# Shaping a nanobody to a PaaI family thioesterase

A phenylalanine is the only aromatic residue in this site, a mostly β-strand surface it shares with arginines, glutamates, threonines and aliphatic side chains. The target is a PaaI family thioesterase from Candidatus Thiosymbion oneisti, and the binder is a nanobody. All structures and binding effects described here are computed, not measured.

Target sequence: MSGEHSALSPIARCLRPPPPDAGVVVGGIYRYGDGVRADFLAPHEYQGHPGIVHGGVSAMLLDEVMGYAVVANQATHAITQRLRITYISPVPTGENHYLQAQLESFEGDFGVVLGNIFNQEGELLVTATGLFRLENDIAANFALRDSQTGIQPTPESRD

Starting nanobody: QVQLVESGGSLVQPGGSLRLSCAASGRIIHIEYIGWFRQAPGKEREFVAAINWDDGSTNYADSAKGRFTLSRDNTKNTVYLQMNSLKPDDTAVYYCAAALDYDLDTGKLFYSYWGQGTQVTVSS

This is the structural model for those sequences.
Amino acid sequence: MSGEHSALSPIARCLRPPPPDAGVVVGGIYRYGDGVRADFLAPHEYQGHPGIVHGGVSAMLLDEVMGYAVVANQATHAITQRLRITYISPVPTGENHYLQAQLESFEGDFGVVLGNIFNQEGELLVTATGLFRLENDIAANFALRDSQTGIQPTPESRD
Amino acid sequence: QVQLVESGGSLVQPGGSLRLSCAASGRIIHIEYIGWFRQAPGKEREFVAAINWDDGSTNYADSAKGRFTLSRDNTKNTVYLQMNSLKPDDTAVYYCAAALDYDLDTGKLFYSYWGQGTQVTVSS
């Protein structure tokens, strides 16, 4: 009862299908459980240290797929505000891996997302959290960011 | 994900003290803050105190300032809420919560994980 993977979500097909012979993300980004998933194989040209996917490539993949965890649950585009990545184990080039992302909470215009890279055995190699802002107006979002430069966390919700 | 377990709630007399514990497990590397909240019957949940997971800096609600002290044991992944000079108005279920991020516009923390709560009762 499998083999319908490519038919599971139009979002993965519409949003970023790579060419079959060129990309790092194979088969696009698609809905999976309550989140999204992308299967990928990174060719050796994406290595940082020999045989190991460059940490920046892993970061780009996480950022891309985690953003779709927000969009898949909302009808708009999302901009990464903060991405925090922990590299647990190397991601070998030339091997199949998968990335899963899930929206953990959503308040106001922000989504908090978890993203993980696993090998085929289900072992966690890289983990991340991200804060994504829903983009209803790009110019308005940039203006708000500029006016609030330097804001710090306020752990107390007084008022 | 992250799992939080509170303990230490009990019945105490007015003026007494209690120490609550919040033990964090799972993928705790993502925690920015641990917060304590409380909810009395028929009332909305309210903020008590929060501690930055990494640097230990703290912030307190006005009702807690001077009476409650929040600290972290770096070796046990556990946060403690020391409550002194307890009053009947402190009677509530106390919850710990973990925030992974915050609103960059306002600084408000986004609490993604919550414990099950521990009952504190202050009465004679």

Numbering is sequential along each chain rather than by an antibody scheme. Every substitution is in the nanobody, and each step is compared with the reference, the best design so far.

## Step 1: Asn59→Leu and Leu109→Trp

Problem: Are these substitutions predicted to compromise recognition of the target?

Solution: Yes, severely. In the reference, Asn59 in CDR2 and Leu109 in CDR3 both rest against target Pro155. The variant cannot be placed reliably. Tryptophan may crowd the proline, but either substitution could be responsible.

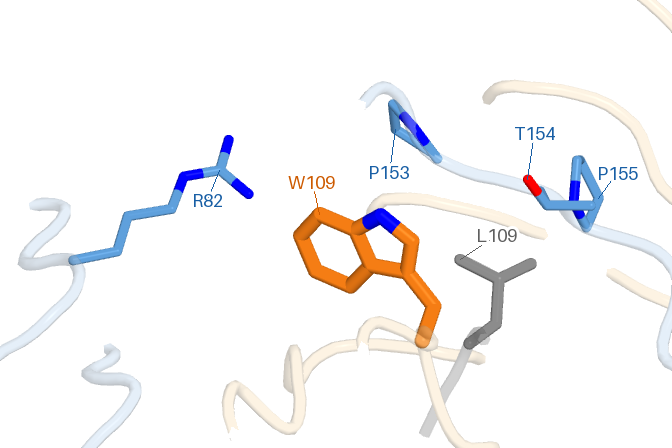
Leu109→Trp overlaid on the reference pose near target Arg82 and Pro153 to Pro155, with the old side chain gray, the new orange and target residues blue. In every panel, a dashed line is a polar contact in that particular model; the text counts only contacts that most of the models share.

## Step 2: Lys108→Leu and Ser112→Gly

Problem: Is this variant a predicted gain, loss or neutral change in binding?

Solution: A large loss. In CDR3, Lys108 grazes target Glu107 and Thr154, while Ser112 hydrogen-bonds to target Ser105. No dependable binding arrangement emerges. Glycine removes the hydroxyl and may loosen the loop, while leucine removes a charge near the glutamate.

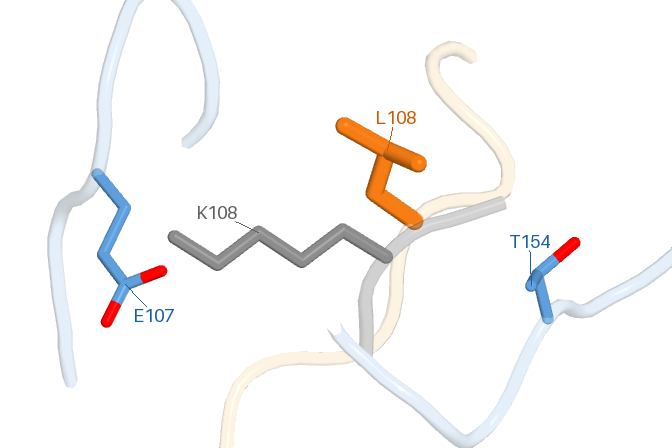
Lys108→Leu overlaid on the reference pose, with target Glu107 and Thr154.

## Step 3: His30→Trp and Leu109→Tyr

Problem: Is the computed effect on affinity positive, negative or null?

Solution: Strongly negative. His30 in CDR1 nestles against target Leu114, Thr127, Ala128 and Thr129, hydrogen-bonding to Thr127 and, through a backbone bond, to Arg84. The variant's position is uncertain. Tryptophan may overfill this spot, though tyrosine also adds bulk beside target Pro155.

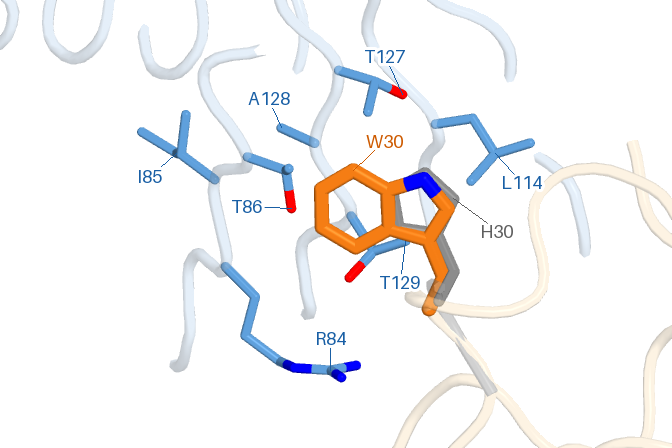
His30→Trp overlaid on the reference pose, with target Arg84, Leu114 and Thr127 to Thr129.

## Step 4: Tyr102→Arg and Leu109→Met

Problem: Is this pair expected to be beneficial, detrimental or neutral?

Solution: Neutral, so the reference stays. These CDR3 positions lose their contacts with target Pro153 and Pro155, and Arg102 approaches the like-charged target Arg82. The binder shifts, weakening CDR1's hold on target Arg84. New contacts, from Asp101 to the target Leu131 backbone and Leu104 to target Arg82, may compensate.

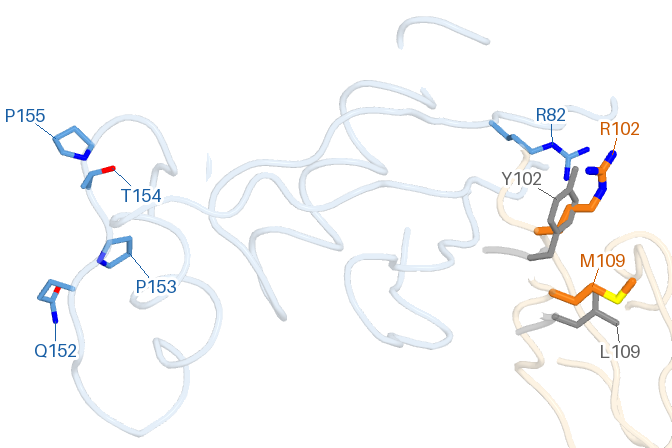
Tyr102→Arg and Leu109→Met, with target Arg82 and Gln152 to Pro155.

## Step 5: His30→Asn and Ile31→Tyr

Problem: How is this variant expected to bind relative to the reference?

Solution: Binding is likely impaired. In CDR1, asparagine shrinks the side chain meeting target Thr127, while tyrosine replaces an isoleucine with no lasting target contact. Without a trustworthy model of the complex, contacts cannot assign the blame.

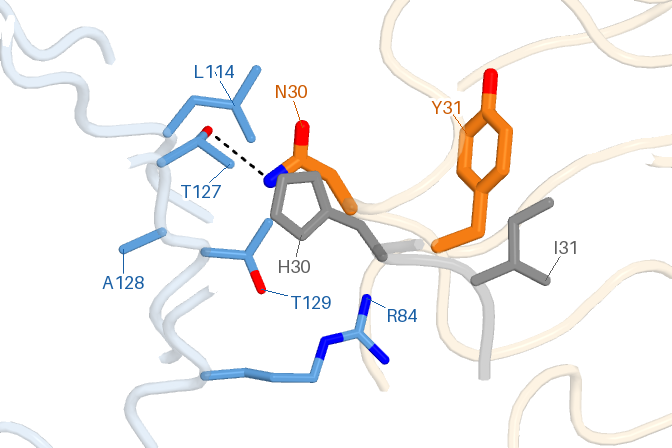
His30→Asn and Ile31→Tyr, with target Arg84, Leu114 and Thr127 to Thr129.

## Step 6: Ala50→Ser and Leu100→Phe

Problem: Do these substitutions compromise modelled recognition?

Solution: Yes, badly. Ala50 in CDR2 touches target Pro155. Leu100 in CDR3 leans on target Val112 and makes a backbone hydrogen bond with Arg84. The variant finds no convincing placement, perhaps because the rigid ring fits poorly or because serine adds polarity beside the proline.

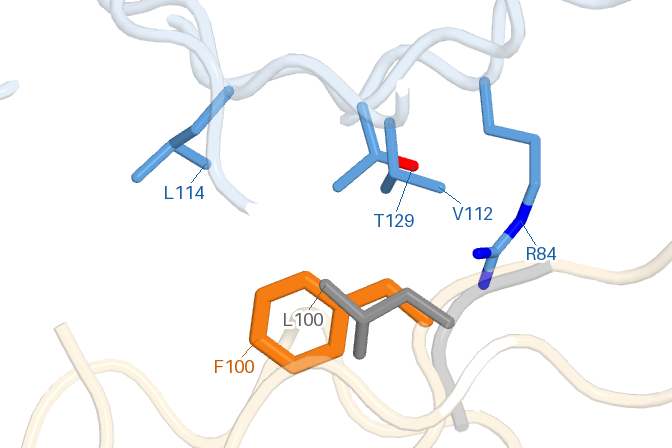
Leu100→Phe, with target Arg84, Val112, Leu114 and Thr129.

## Step 7: His30→Asn and Asp101→Ala

Problem: Does predicted binding show a gain, a loss or no change?

Solution: A gain, and this variant becomes the reference. Asn30 keeps the hydrogen bond to target Thr127 and the contacts with Leu114 and Thr129. In CDR3, Ala101 gives up a salt bridge to target Arg82 but meets Val112 as well as Leu131, greasy neighbours that plausibly prefer a methyl to a carboxylate.

The binder resettles, forming backbone hydrogen bonds from Ile31 to target Arg84 and from Leu100 to target Thr129, while Tyr33 and Phe47 leave target Pro155. Neither substitution earns sole credit, but Asn30's success here casts suspicion on Tyr31 in step 5.

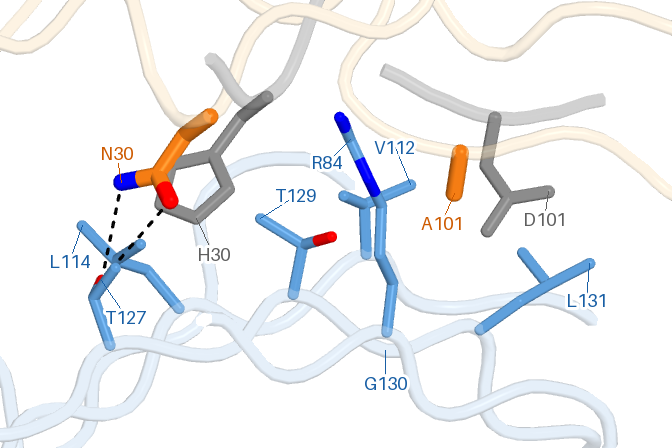
His30→Asn and Asp101→Ala, with target Arg84, Val112, Leu114, Thr127, Thr129 and Leu131.

## Step 8: Ile31→Glu

Problem: Is the predicted effect on affinity positive, negative or null?

Solution: Sharply negative. Ile31 engages target Arg84 through a backbone hydrogen bond, which glutamate could in principle keep, yet the variant has no reliable placement. Contacts do not explain this; isoleucine may help shape CDR1.

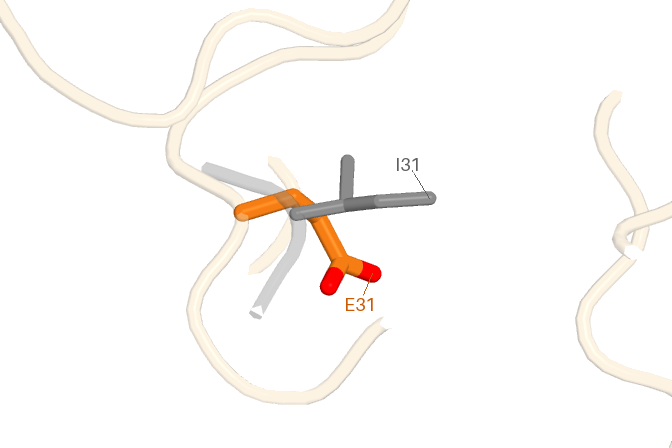
Ile31→Glu, with no target residue close enough to draw.

## Step 9: Arg27→Ser and Tyr102→Val

Problem: Which label fits the prediction: beneficial, detrimental or neutral?

Solution: Beneficial, and both substitutions join the reference. Ser27 in CDR1 drops arginine's contact with target Leu124, and Val102 only brushes target Leu131 and Arg82, against which tyrosine rested. Ile31's bond to target Arg84 also disappears. These losses leave the improvement unexplained.

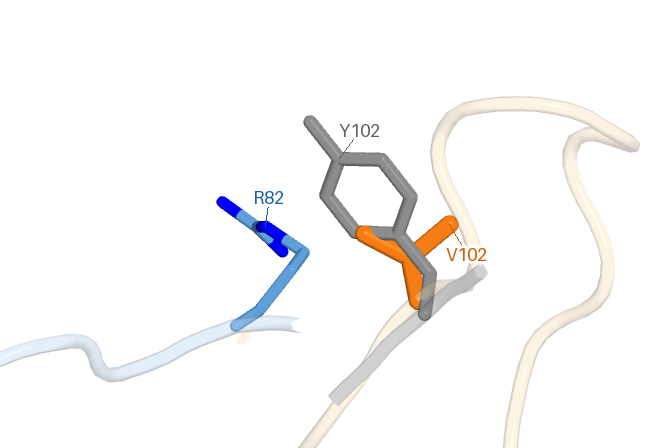
Tyr102→Val, with target Arg82.

## Step 10: Glu32→Thr and Tyr111→Phe

Problem: What binding outcome is expected relative to the reference?

Solution: Likely weaker binding. Thr32 in CDR1 still touches target Arg84 but cannot keep glutamate's salt bridge to Arg82. Phe111 in CDR3 loses a faint contact with target Ser105. The missing charge is the likelier cause, though it is not tested alone.

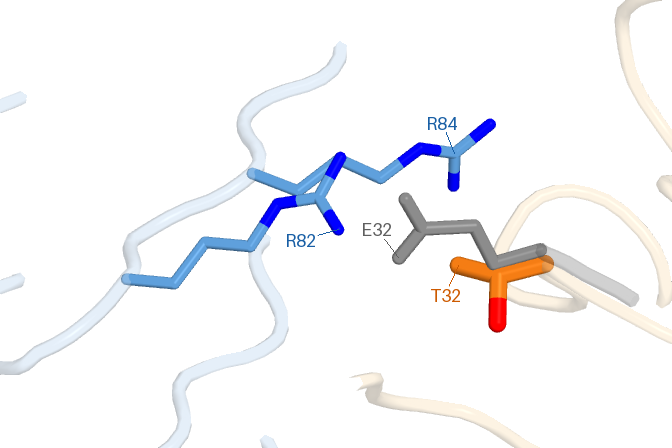
Glu32→Thr, with target Arg82 and Arg84.

## Step 11: Ile31→Asp and Asp103→Val

Problem: Is recognition predicted to suffer?

Solution: Yes, greatly. Ile31 only skims target Arg84, as Asp103 in CDR3 does target Gln81, Phe110 and Leu131. The modelled complex becomes unreliable. This echoes step 8, suggesting that position 31 rejects an acid, although Val103 may contribute.

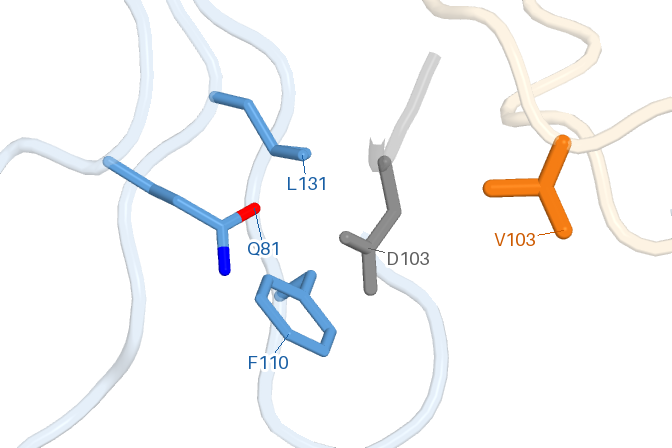
Asp103→Val overlaid on the reference pose, with target Gln81, Phe110 and Leu131.

## Step 12: Phe110→Ser

Problem: Is the computed result a gain, a loss or neutral for binding?

Solution: A large loss. The binder's Phe110, in CDR3, lies against the target's own Phe110 and its Glu107, Val112 and Leu131. With serine, no credible arrangement remains. A small polar side chain presumably cannot cover this largely hydrophobic patch.

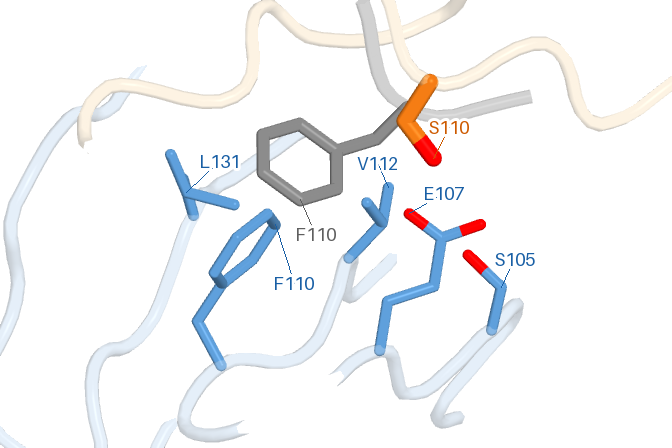
Binder Phe110→Ser, with target Ser105, Glu107, Phe110, Val112 and Leu131.

## Step 13: Asp54→Tyr

Problem: Is the expected effect on affinity positive, negative or null?

Solution: Essentially null, and the reference stands. Asp54 in CDR2 forms a salt bridge with target Arg84, which tyrosine merely grazes. Binder Lys108 gains contact with target Glu107. The bridge appears dispensable, or its loss is offset.

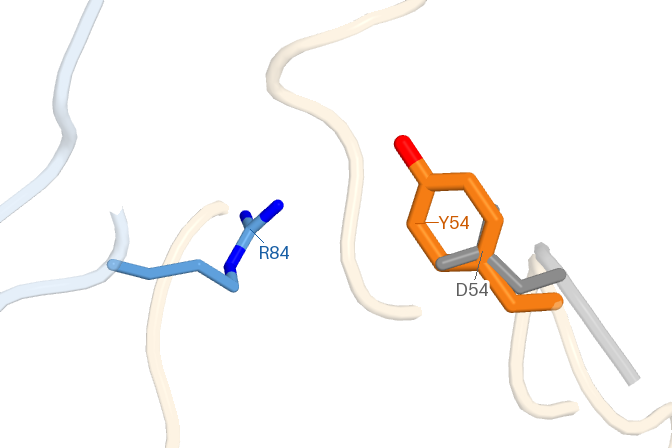
Asp54→Tyr, with target Arg84.

## Step 14: Leu104→Glu and Phe110→Leu

Problem: Is this pair predicted to be beneficial, detrimental or neutral?

Solution: Highly detrimental. In CDR3, Glu104 turns leucine's contact with target Arg82 into a salt bridge, and the repositioned binder adds another from Asp105 to target Arg133. Leu110, however, keeps only target Glu107 and Val112, losing target Phe110 and Leu131. Alongside step 12, this suggests that the ring matters more than extra charge pairs.

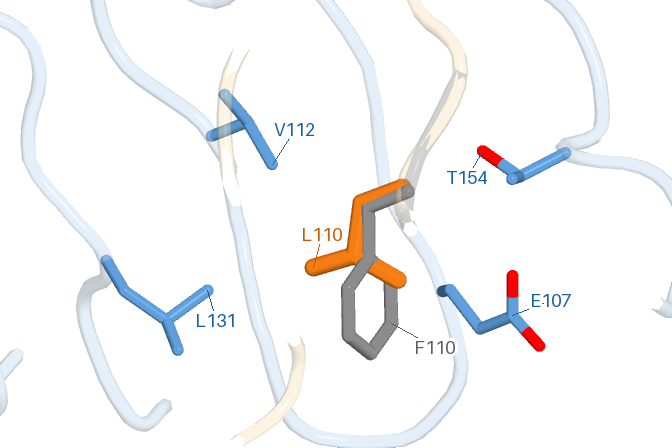
Binder Phe110→Leu, with the old binder overlaid on the new pose, and target Glu107, Val112, Leu131 and Thr154.

## Step 15: Leu109→Ile

Problem: How should predicted binding compare with the reference?

Solution: It likely improves, and Ile109 is carried forward. Neither side chain holds a lasting target contact. Elsewhere, Leu100 gains contact with target Thr129 and Asn30 loses a backbone bond to target Arg84. The contacts offer no clear explanation, though β-branching may steady CDR3.

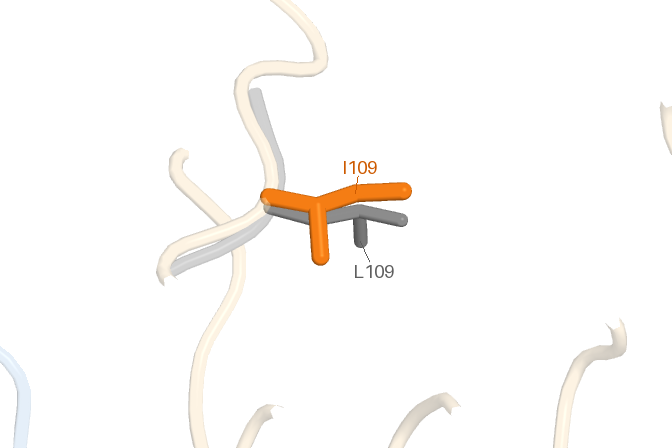
Leu109→Ile, with no target residue close enough to draw.

## Step 16: Ala101→Met and Asp103→Trp

Problem: Do these substitutions compromise predicted recognition?

Solution: Yes, recognition declines. Met101 keeps alanine's contacts with target Val112 and Leu131 and adds Arg82, Arg84, Thr129 and Gly130. Trp103 presses against target Phe110 and Leu131, which aspartate hardly reaches. The added contact brings no benefit, perhaps because one or both side chains crowd the interface.

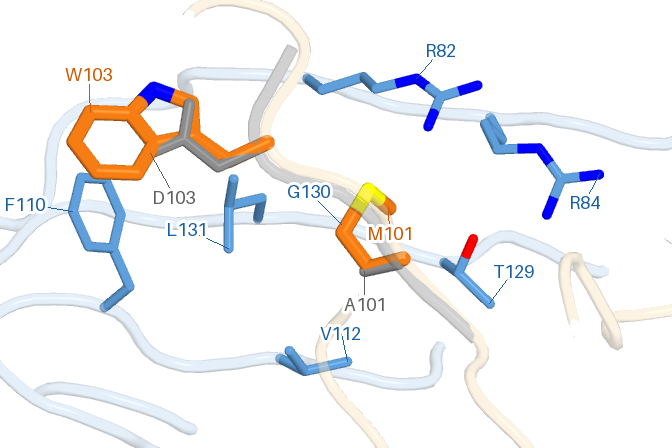
Ala101→Met and Asp103→Trp, with the old binder overlaid on the new pose, and target Arg82, Arg84, Phe110, Val112 and Thr129 to Leu131.

## The resulting design

The best design is that of step 15, carrying Arg27→Ser, His30→Asn, Asp101→Ala, Tyr102→Val and Leu109→Ile. It is predicted to bind far better than the starting nanobody, with a confidently modelled interface.

Final nanobody: QVQLVESGGSLVQPGGSLRLSCAASGSIINIEYIGWFRQAPGKEREFVAAINWDDGSTNYADSAKGRFTLSRDNTKNTVYLQMNSLKPDDTAVYYCAAALAVDLDTGKIFYSYWGQGTQVTVSS

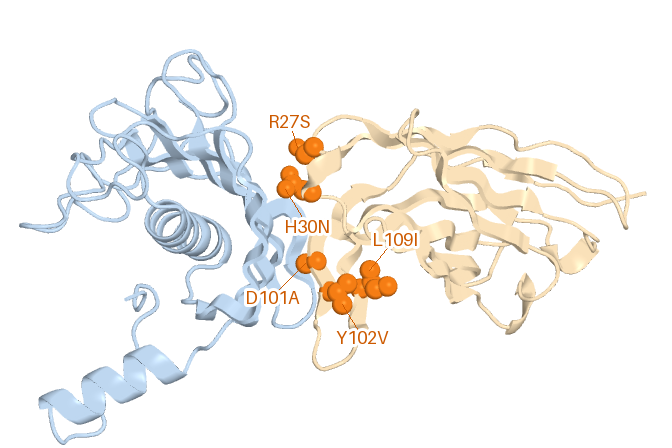
The final complex, with the target pale blue, the binder pale orange and side chains that differ from the start as orange spheres.

## What this target wants

The predictions favor hydrophobic cover over target Phe110, Val112 and Leu131. An aromatic ring at binder position 110 has the clearest support, accompanied by leucine at 100 and a small nonpolar residue at 101.

Around that patch, the favored design places matching polar groups. Binder Glu32 pairs with target Arg82 and Arg84, while the bridge from binder Asp54 seems optional. Binder Asn30, Ser112 and Tyr113 hydrogen-bond to target Thr127, Ser105 and Glu104 respectively, and binder Lys108 pairs with target Glu107. Isoleucine is favored at binder positions 31 and 109, possibly for loop shape.

The predictions argue against an acid at binder position 31 and against shrinking binder Phe110. Less firmly, since these changes come in pairs, they discourage removing the charge at 32 or adding bulk at 30, 100, 101 or 103. On this surface, extra contacts and salt bridges do not by themselves improve predicted binding.